# Fitting a minibinder to an eCIS core domain

The surface covered by the binder combines a helical face, rich in alanine, leucine and tyrosine, with aromatic side chains on neighboring strands and loops and arginines around the edges. It belongs to an eCIS core domain-containing protein from Hahellaceae. The 83-residue starting binder meets it mainly through helices 2 and 3.

Target sequence: MVYSLDARRHCTPVQASFLGGPMTVRLLRPGRPLPEEVKTTLAPYIAEIDLQRARTHIGIPWYVYGKPCAFTFGHHIYFAPGRYDPESPNGIALIAHELKHVQQFREDGRAGMSANYLYQYAKGRMRRKGHYAAYLDIAYEEAARSLQARVAADLIS

Starting binder: MAFLVFNASSESSDEKIEKIVLKMVSKLYSVAKKNDDDDDDDDDDDPKVMLLMSYLIRAIDKGSLGSLEEAYKYFKKFVKKNN

Modelled complex:
Amino acid sequence: MVYSLDARRHCTPVQASFLGGPMTVRLLRPGRPLPEEVKTTLAPYIAEIDLQRARTHIGIPWYVYGKPCAFTFGHHIYFAPGRYDPESPNGIALIAHELKHVQQFREDGRAGMSANYLYQYAKGRMRRKGHYAAYLDIAYEEAARSLQARVAADLIS
Amino acid sequence: MAFLVFNASSESSDEKIEKIVLKMVSKLYSVAKKNDDDDDDDDDDDPKVMLLMSYLIRAIDKGSLGSLEEAYKYFKKFVKKNN
Repeated sequence: MVYSLDARRHCTPVQASFLGGPMTVRLLRPGRPLPEEVKTTLAPYIAEIDLQRARTHIGIPWYVYGKPCAFTFGHHIYFAPGRYDPESPNGIALIAHELKHVQQFREDGRAGMSANYLYQYAKGRMRRKGHYAAYLDIAYEEAARSLQARVAADLIS
Repeated sequence: MAFLVFNASSESSDEKIEKIVLKMVSKLYSVAKKNDDDDDDDDDDDPKVMLLMSYLIRAIDKGSLGSLEEAYKYFKKFVKKNN
């Protein structure tokens, strides 16, 4: 479970009550593939397998802590309402950030990445860093931010 | 001047917190690994691991030893019930 873009202002997701009903044993949401234009734009940065298998969703699951702008688990990417923007440089850069997490989940496995992520976050918090500072120190997030910044700079120039 | 001081008579608050965190991380790994082994297809949006991860992040962010101990007790019950 990985957060994306954590400025001092958090995005507040709309509560998805119809998705989290008490009778739901397992939520299976297929999501949408990335638009072909986004895949073409991001091909220099992201492996083809991750571009092809990524699935995007609008709405972050209600139980996700921290009100992130976007959230990735496995190959599924969830965007807060209004934060999925596949046509602007900054929107595409955010998608690249989450795709880096898709790659990291593929490389480390869901178990490995979840455990490593939690441990690194906890270590930062044990060192008395605030939530945002502990988030920034997670190696997975640092790598994703670095890619995001590079994509944004390349698309704006 | 700032040395690690050994305290043979009791665990520090930081040591207790670290032990709880390591237990949570180990249990999360086990739950996530079992889920990977049992259900490995393209529509595997499984809320169990996401729920546990989100709950643990929240518990760690709140940062008190009591909050972490309570979170770990709940986490153990959840893992046992859903293993």

All structures and binding effects here are computed predictions, not experimental findings. Each candidate is made from the best design so far, called the parent, and compared with it. Residues belong to the binder unless marked as the target's.

## Helices 2 and 3 and the acidic loop between them

Problem 1. Loop residue D40 has no steady partner, while D61 on helix 3 hydrogen-bonds to target Y65 and forms a salt bridge with target R125. What does D40→E + D61→N do?

Solution. Predicted binding is weaker. E40 remains free, and N61 hydrogen-bonds to target Y65, Y121 and R125 but loses the salt bridge. A neutral amide probably cannot replace that charge pairing.

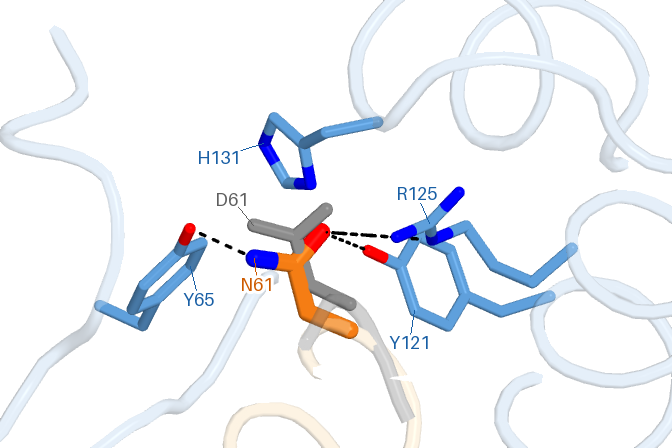
D61→N beside target Y65, Y121, R125 and H131, with the old side chain gray, the new one orange and target residues blue. Dashes in these pictures mark polar contacts in a single prediction; the text goes by what most predictions agree on, which may be fewer bonds.

Problem 2. K33 on helix 2 rests against target A111, and loop residue D39 grazes target R110. How does K33→D + D39→S fare?

Solution. It is strongly disfavored by the calculation. Neither new residue holds a contact, and the binder shifts. Aspartate may be too short and polar to cover the alanine as lysine's carbon chain does.

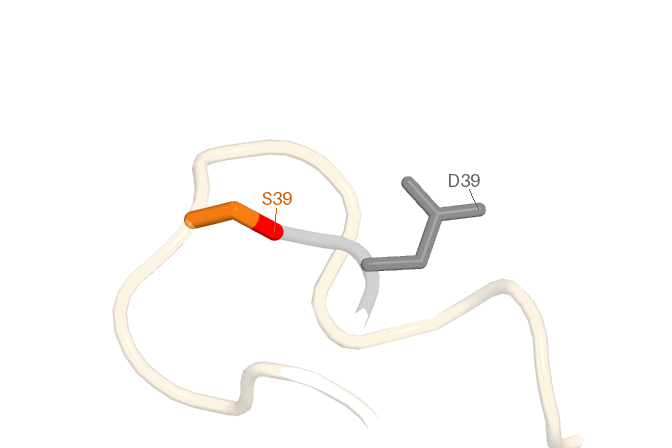
D39→S, with the old binder laid onto the new pose and no target residue near enough to draw.

Problem 3. V21 on helix 2 meets target A122. Early in helix 3, D43 and D45 brush the loop around target R26. What follows from V21→L + D43→W + D45→N?

Solution. The set is expected to hurt greatly. The binder cannot be placed reliably, so contacts offer no explanation.

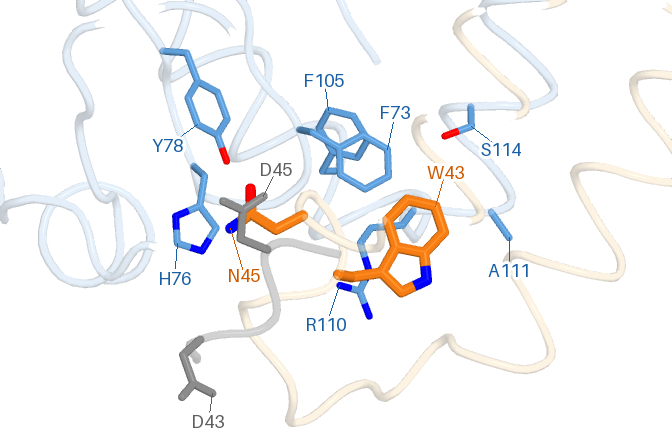
D43→W + D45→N laid onto the parent's pose, near target F73, H76, Y78 and R110.

Problem 4. L22 on helix 2 contacts target Y119, the loop backbone at D42 hydrogen-bonds to target H75 and H76, and K62 on helix 3 skims target Y65. What is the effect of L22→F + D42→N + K62→L?

Solution. This candidate is predicted to destabilize the complex. F22 loses the tyrosine, N42 only brushes target R110, and L62 stays marginal. Lost packing and lost hydrogen bonds may both contribute.

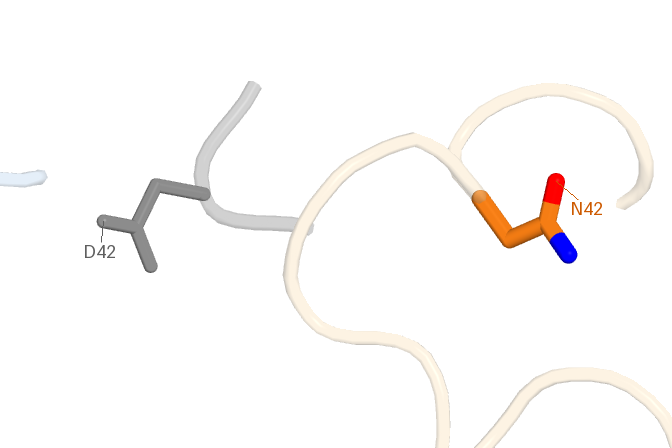
D42→N, with the old binder laid onto the new pose and no target residue within drawing range.

Problem 5. Late in helix 2, A32 sits against target A111 and D36 forms a salt bridge with target R110. How does A32→Y + D36→W compare?

Solution. Predicted binding is much weaker. Both rings touch target A111, and W36 also lies against target R110. Their packing apparently fails to repay the missing salt bridge.

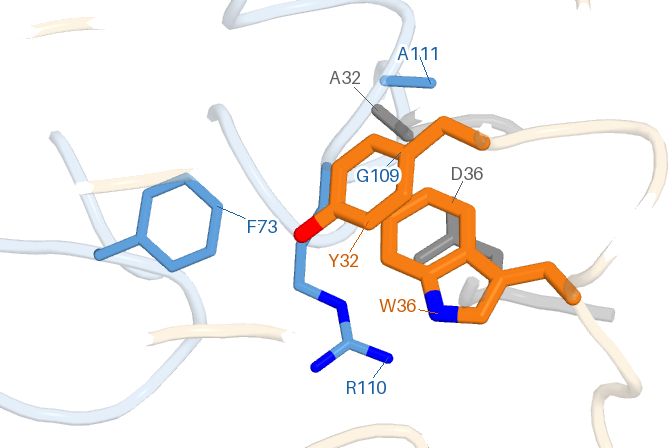
A32→Y + D36→W with target F73, G109, R110 and A111.

Problem 6. Y29 on helix 2 covers target A111, G112 and A115. S54 on helix 3 hydrogen-bonds to the backbone of target Y63 and Y65. What happens with Y29→Q + S54→F?

Solution. The calculation heavily disfavors it and finds no dependable pose. Possibly glutamine covers the small residues poorly, or phenylalanine, bulky and lacking a hydroxyl, fits badly against the backbone.

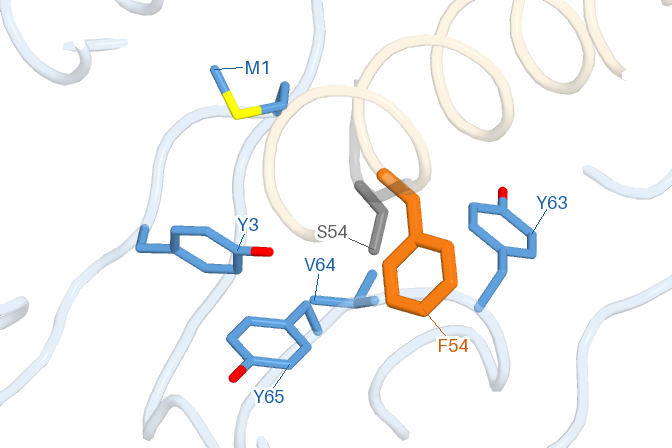
S54→F with target M1, Y3, Y63, V64 and Y65.

Problem 7. I17 on helix 2 grazes target M126, D36 pairs with target R110, and I60 on helix 3 nestles among target L118, Y121, A122 and R125. What does I17→V + D36→K + I60→F do?

Solution. It is expected to hurt badly, and the binder's placement is uncertain. Charge repulsion at position 36 and crowding at 60 are plausible causes.

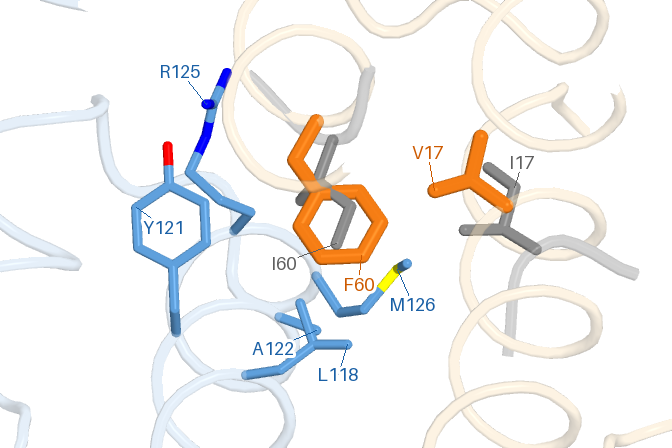
I60→F + I17→V with target L118, Y121, A122, R125 and M126.

Problem 8. On helix 3, M50 contacts target Y63, F71 and F73, while R58 lies along target Y65. How does M50→F + R58→I fare?

Solution. Predicted binding is far weaker, with no trustworthy pose. A rigid ring may fit this aromatic cluster less well than flexible methionine, although R58→I could also matter.

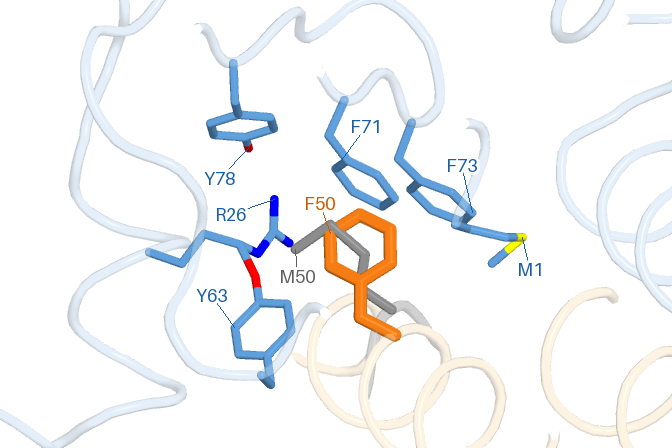
M50→F among target Y63, F71, F73 and Y78.

Problem 9. P47 on helix 3 touches target R26, and Y74 on helix 4 has no steady partner. What follows from P47→A + Y74→E?

Solution. The pair is predicted to stabilize the complex, and both substitutions enter the parent. A47 lightly touches target V25, R26, L27 and Y63, and E74 grazes target L19. D44 gains a salt bridge to target R26, though D14 loses its bridge to target R128. Removing proline may let the start of helix 3 settle better, but neither substitution is tested alone.

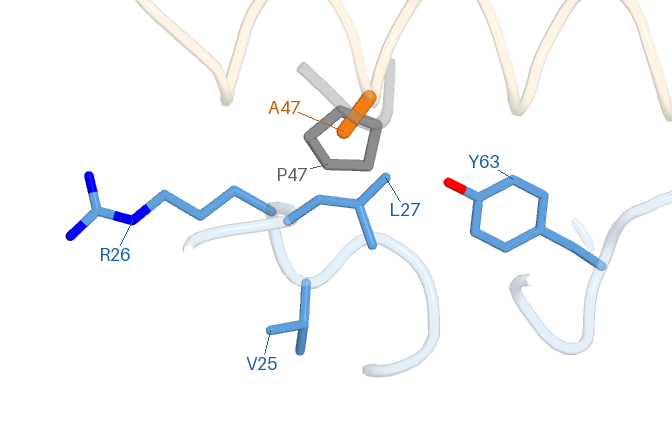
P47→A with target V25, R26, L27 and Y63.

## The target's helical face and aromatic cluster

Problem 10. V21 contacts target A122, and A32 contacts target A111. What is the effect of V21→A + A32→G?

Solution. The calculation strongly disfavors it. The binder moves, A21 now meets target L118, and G32 loses contact. The smaller residues probably hold helix 2 in register less well, and glycine may also loosen the helix.

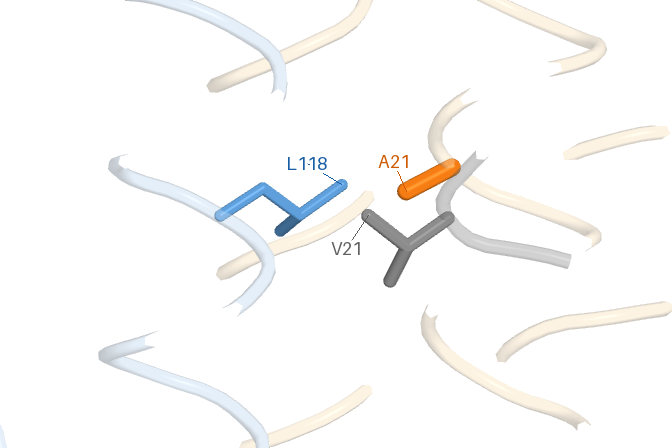
V21→A near target L118, with the old binder laid onto the new pose.

Problem 11. V25 on helix 2 sits among target A115, L118 and Y119. L51 on helix 3 contacts target L19 and Y63. How does V25→E + L51→A compare?

Solution. It is predicted to destabilize the complex severely, and no reliable pose emerges. Placing a charge in a nonpolar patch while trimming another hydrophobic contact is likely to be costly.

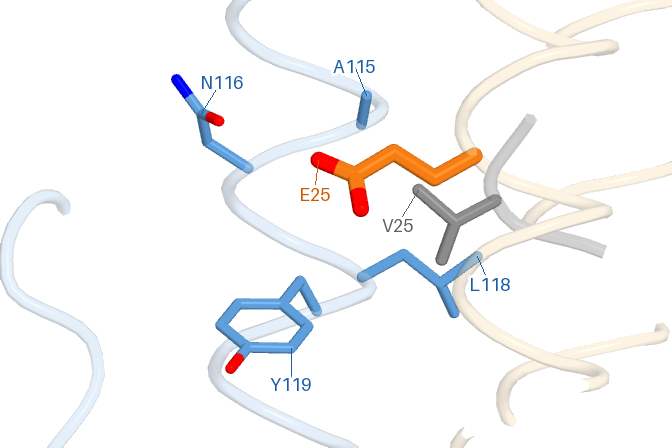
V25→E with target A115, N116, L118 and Y119.

Problem 12. In this parent, M50 reaches target L27 and Y78 as well as target Y63, F71 and F73. F75 on helix 4 skims target L19. What happens with M50→F + F75→H?

Solution. Predicted binding is much weaker. F50 keeps target Y63, F71 and F73 but loses the others, and H75 has no steady partner. Together with candidate 8, this suggests that methionine's flexibility suits the site.

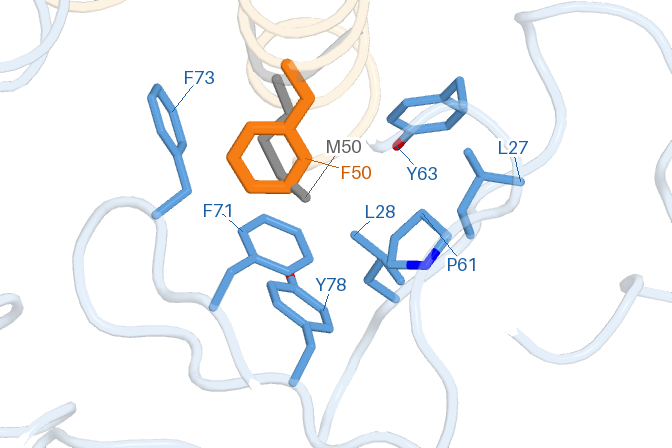
M50→F with target L27, Y63, F71, F73 and Y78.

## The ends and flank of helix 3

Problem 13. V21 touches target A122. D46, early in helix 3, contacts target F73 and forms a salt bridge with target R110. G63, in the loop after that helix, has no steady contact. What does V21→M + D46→N + G63→F do?

Solution. It is expected to help, and all three substitutions are carried forward. M21 keeps target A122 and extends to target M126. N46 trades its salt bridge for a hydrogen bond to the same arginine, F63 lies against target R125, M126 and R128, and D14 regains its bridge. Broader packing around target M126 is a plausible reason, though the credit cannot be divided.

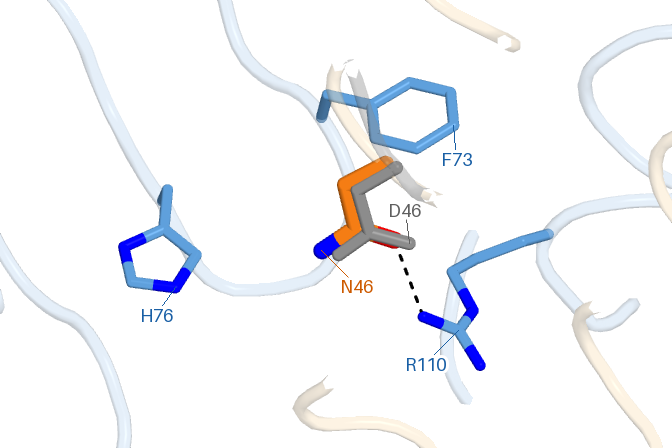
D46→N with target F73, H76 and R110.

Problem 14. Y55 on helix 3 rests on target F18 and L19. D61 contacts target Y65, Y121 and H131 and pairs with target R125. How does Y55→I + D61→H fare?

Solution. It is heavily disfavored by the calculation. I55 makes no steady contact, and L51 and L52 also let go of the loop carrying target L19. H61 keeps the hydrogen bond to target Y65 but loses the salt bridge. Both sites probably contribute.

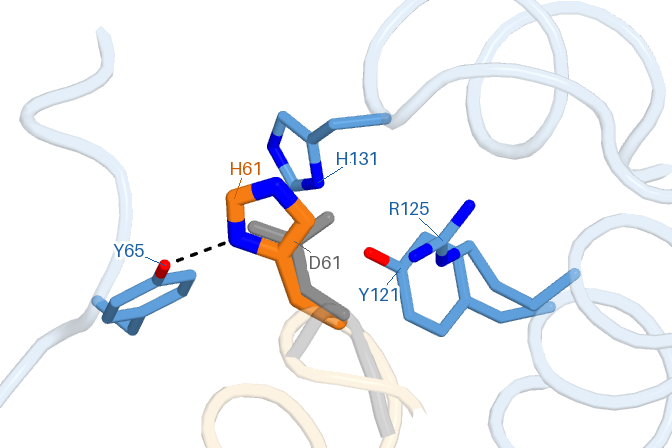
D61→H with target Y65, Y121, R125 and H131.

Problem 15. Loop residue S9 has no steady partner, while D44 and D61 form salt bridges with target R26 and R125, respectively. What follows from S9→A + D44→E + D61→H?

Solution. Predicted binding is far weaker. A9 stays free, E44 merely grazes target M23, and H61 again lacks the bridge. Helix 3 seems to lose an anchor at each end.

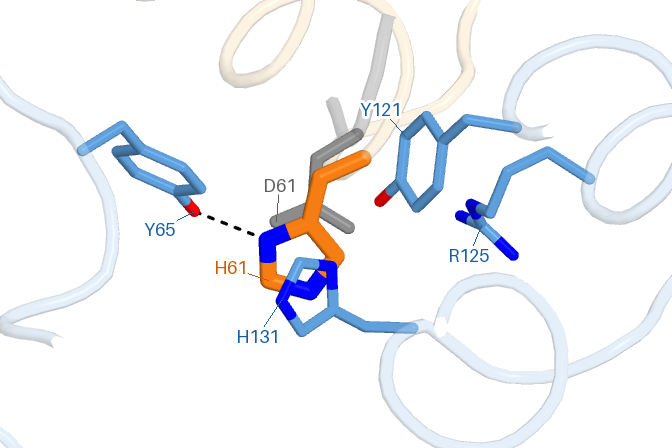
D61→H beside target Y65, Y121, R125 and H131.

Problem 16. Loop residue D41 brushes target H75 and R110, D44 pairs with target R26, and Y55 covers target F18 and L19. What is the effect of D41→E + D44→E + Y55→I?

Solution. The set is expected to hurt. None of the new residues holds a contact, and L51 and L52 again release target L19. Glutamate keeps aspartate's charge, so its extra length may misplace the carboxylate. The loss is smaller than in candidates 14 and 15, suggesting that D61→H adds substantially to theirs.

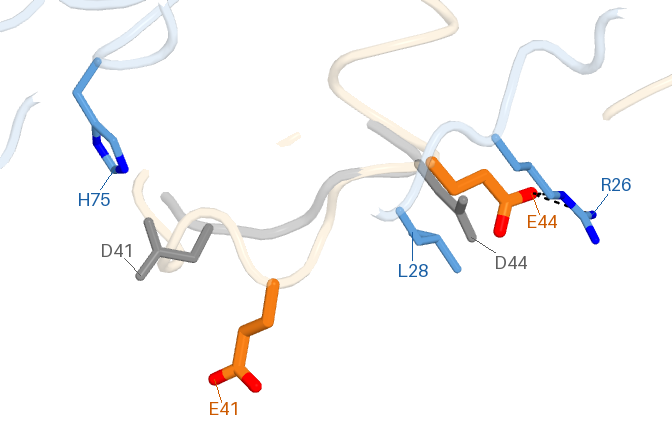
D44→E + D41→E with target R26, L28 and H75.

## The whole interface

Candidate 13 is the best design overall. It carries V21→M + D46→N + P47→A + G63→F + Y74→E, and its predicted binding is much stronger than the starting binder's, with a confidently modelled interface.

Final binder: MAFLVFNASSESSDEKIEKIMLKMVSKLYSVAKKNDDDDDDDDDDNAKVMLLMSYLIRAIDKFSLGSLEEAYKEFKKFVKKNN

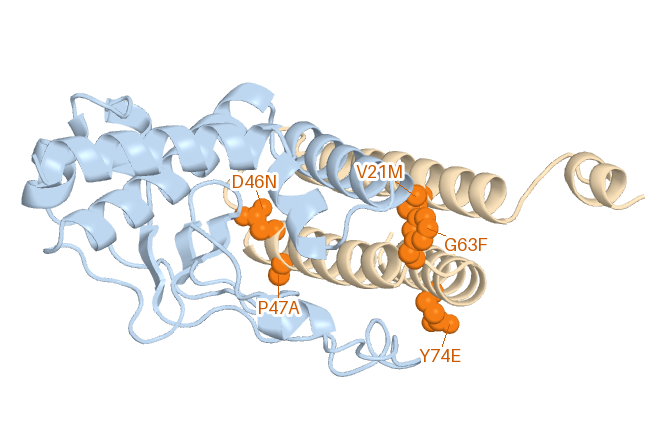
The final complex, with the target pale blue, the binder pale orange and side chains that differ from the start as orange spheres.

Because substitutions come in groups, preferences at single positions are inferences. The predictions favor a closely fitted, largely nonpolar center: L22, V25, Y29, a small A32 and I60 on the target's helical face, flexible M50 in its aromatic cluster, and L51 with aromatic Y55 against target F18 and L19. They also favor the design in which M21 and F63 extend the packing toward target M126, with asparagine at 46 and alanine at 47.

At the edges, the predictions favor aspartates at 36, 44 and 61, facing target R110, R26 and R125, respectively. They disfavor candidates that replace those aspartates, put a charge at 25, shrink 21 and 32, or introduce aromatic rings at 32, 50, 54 or 60.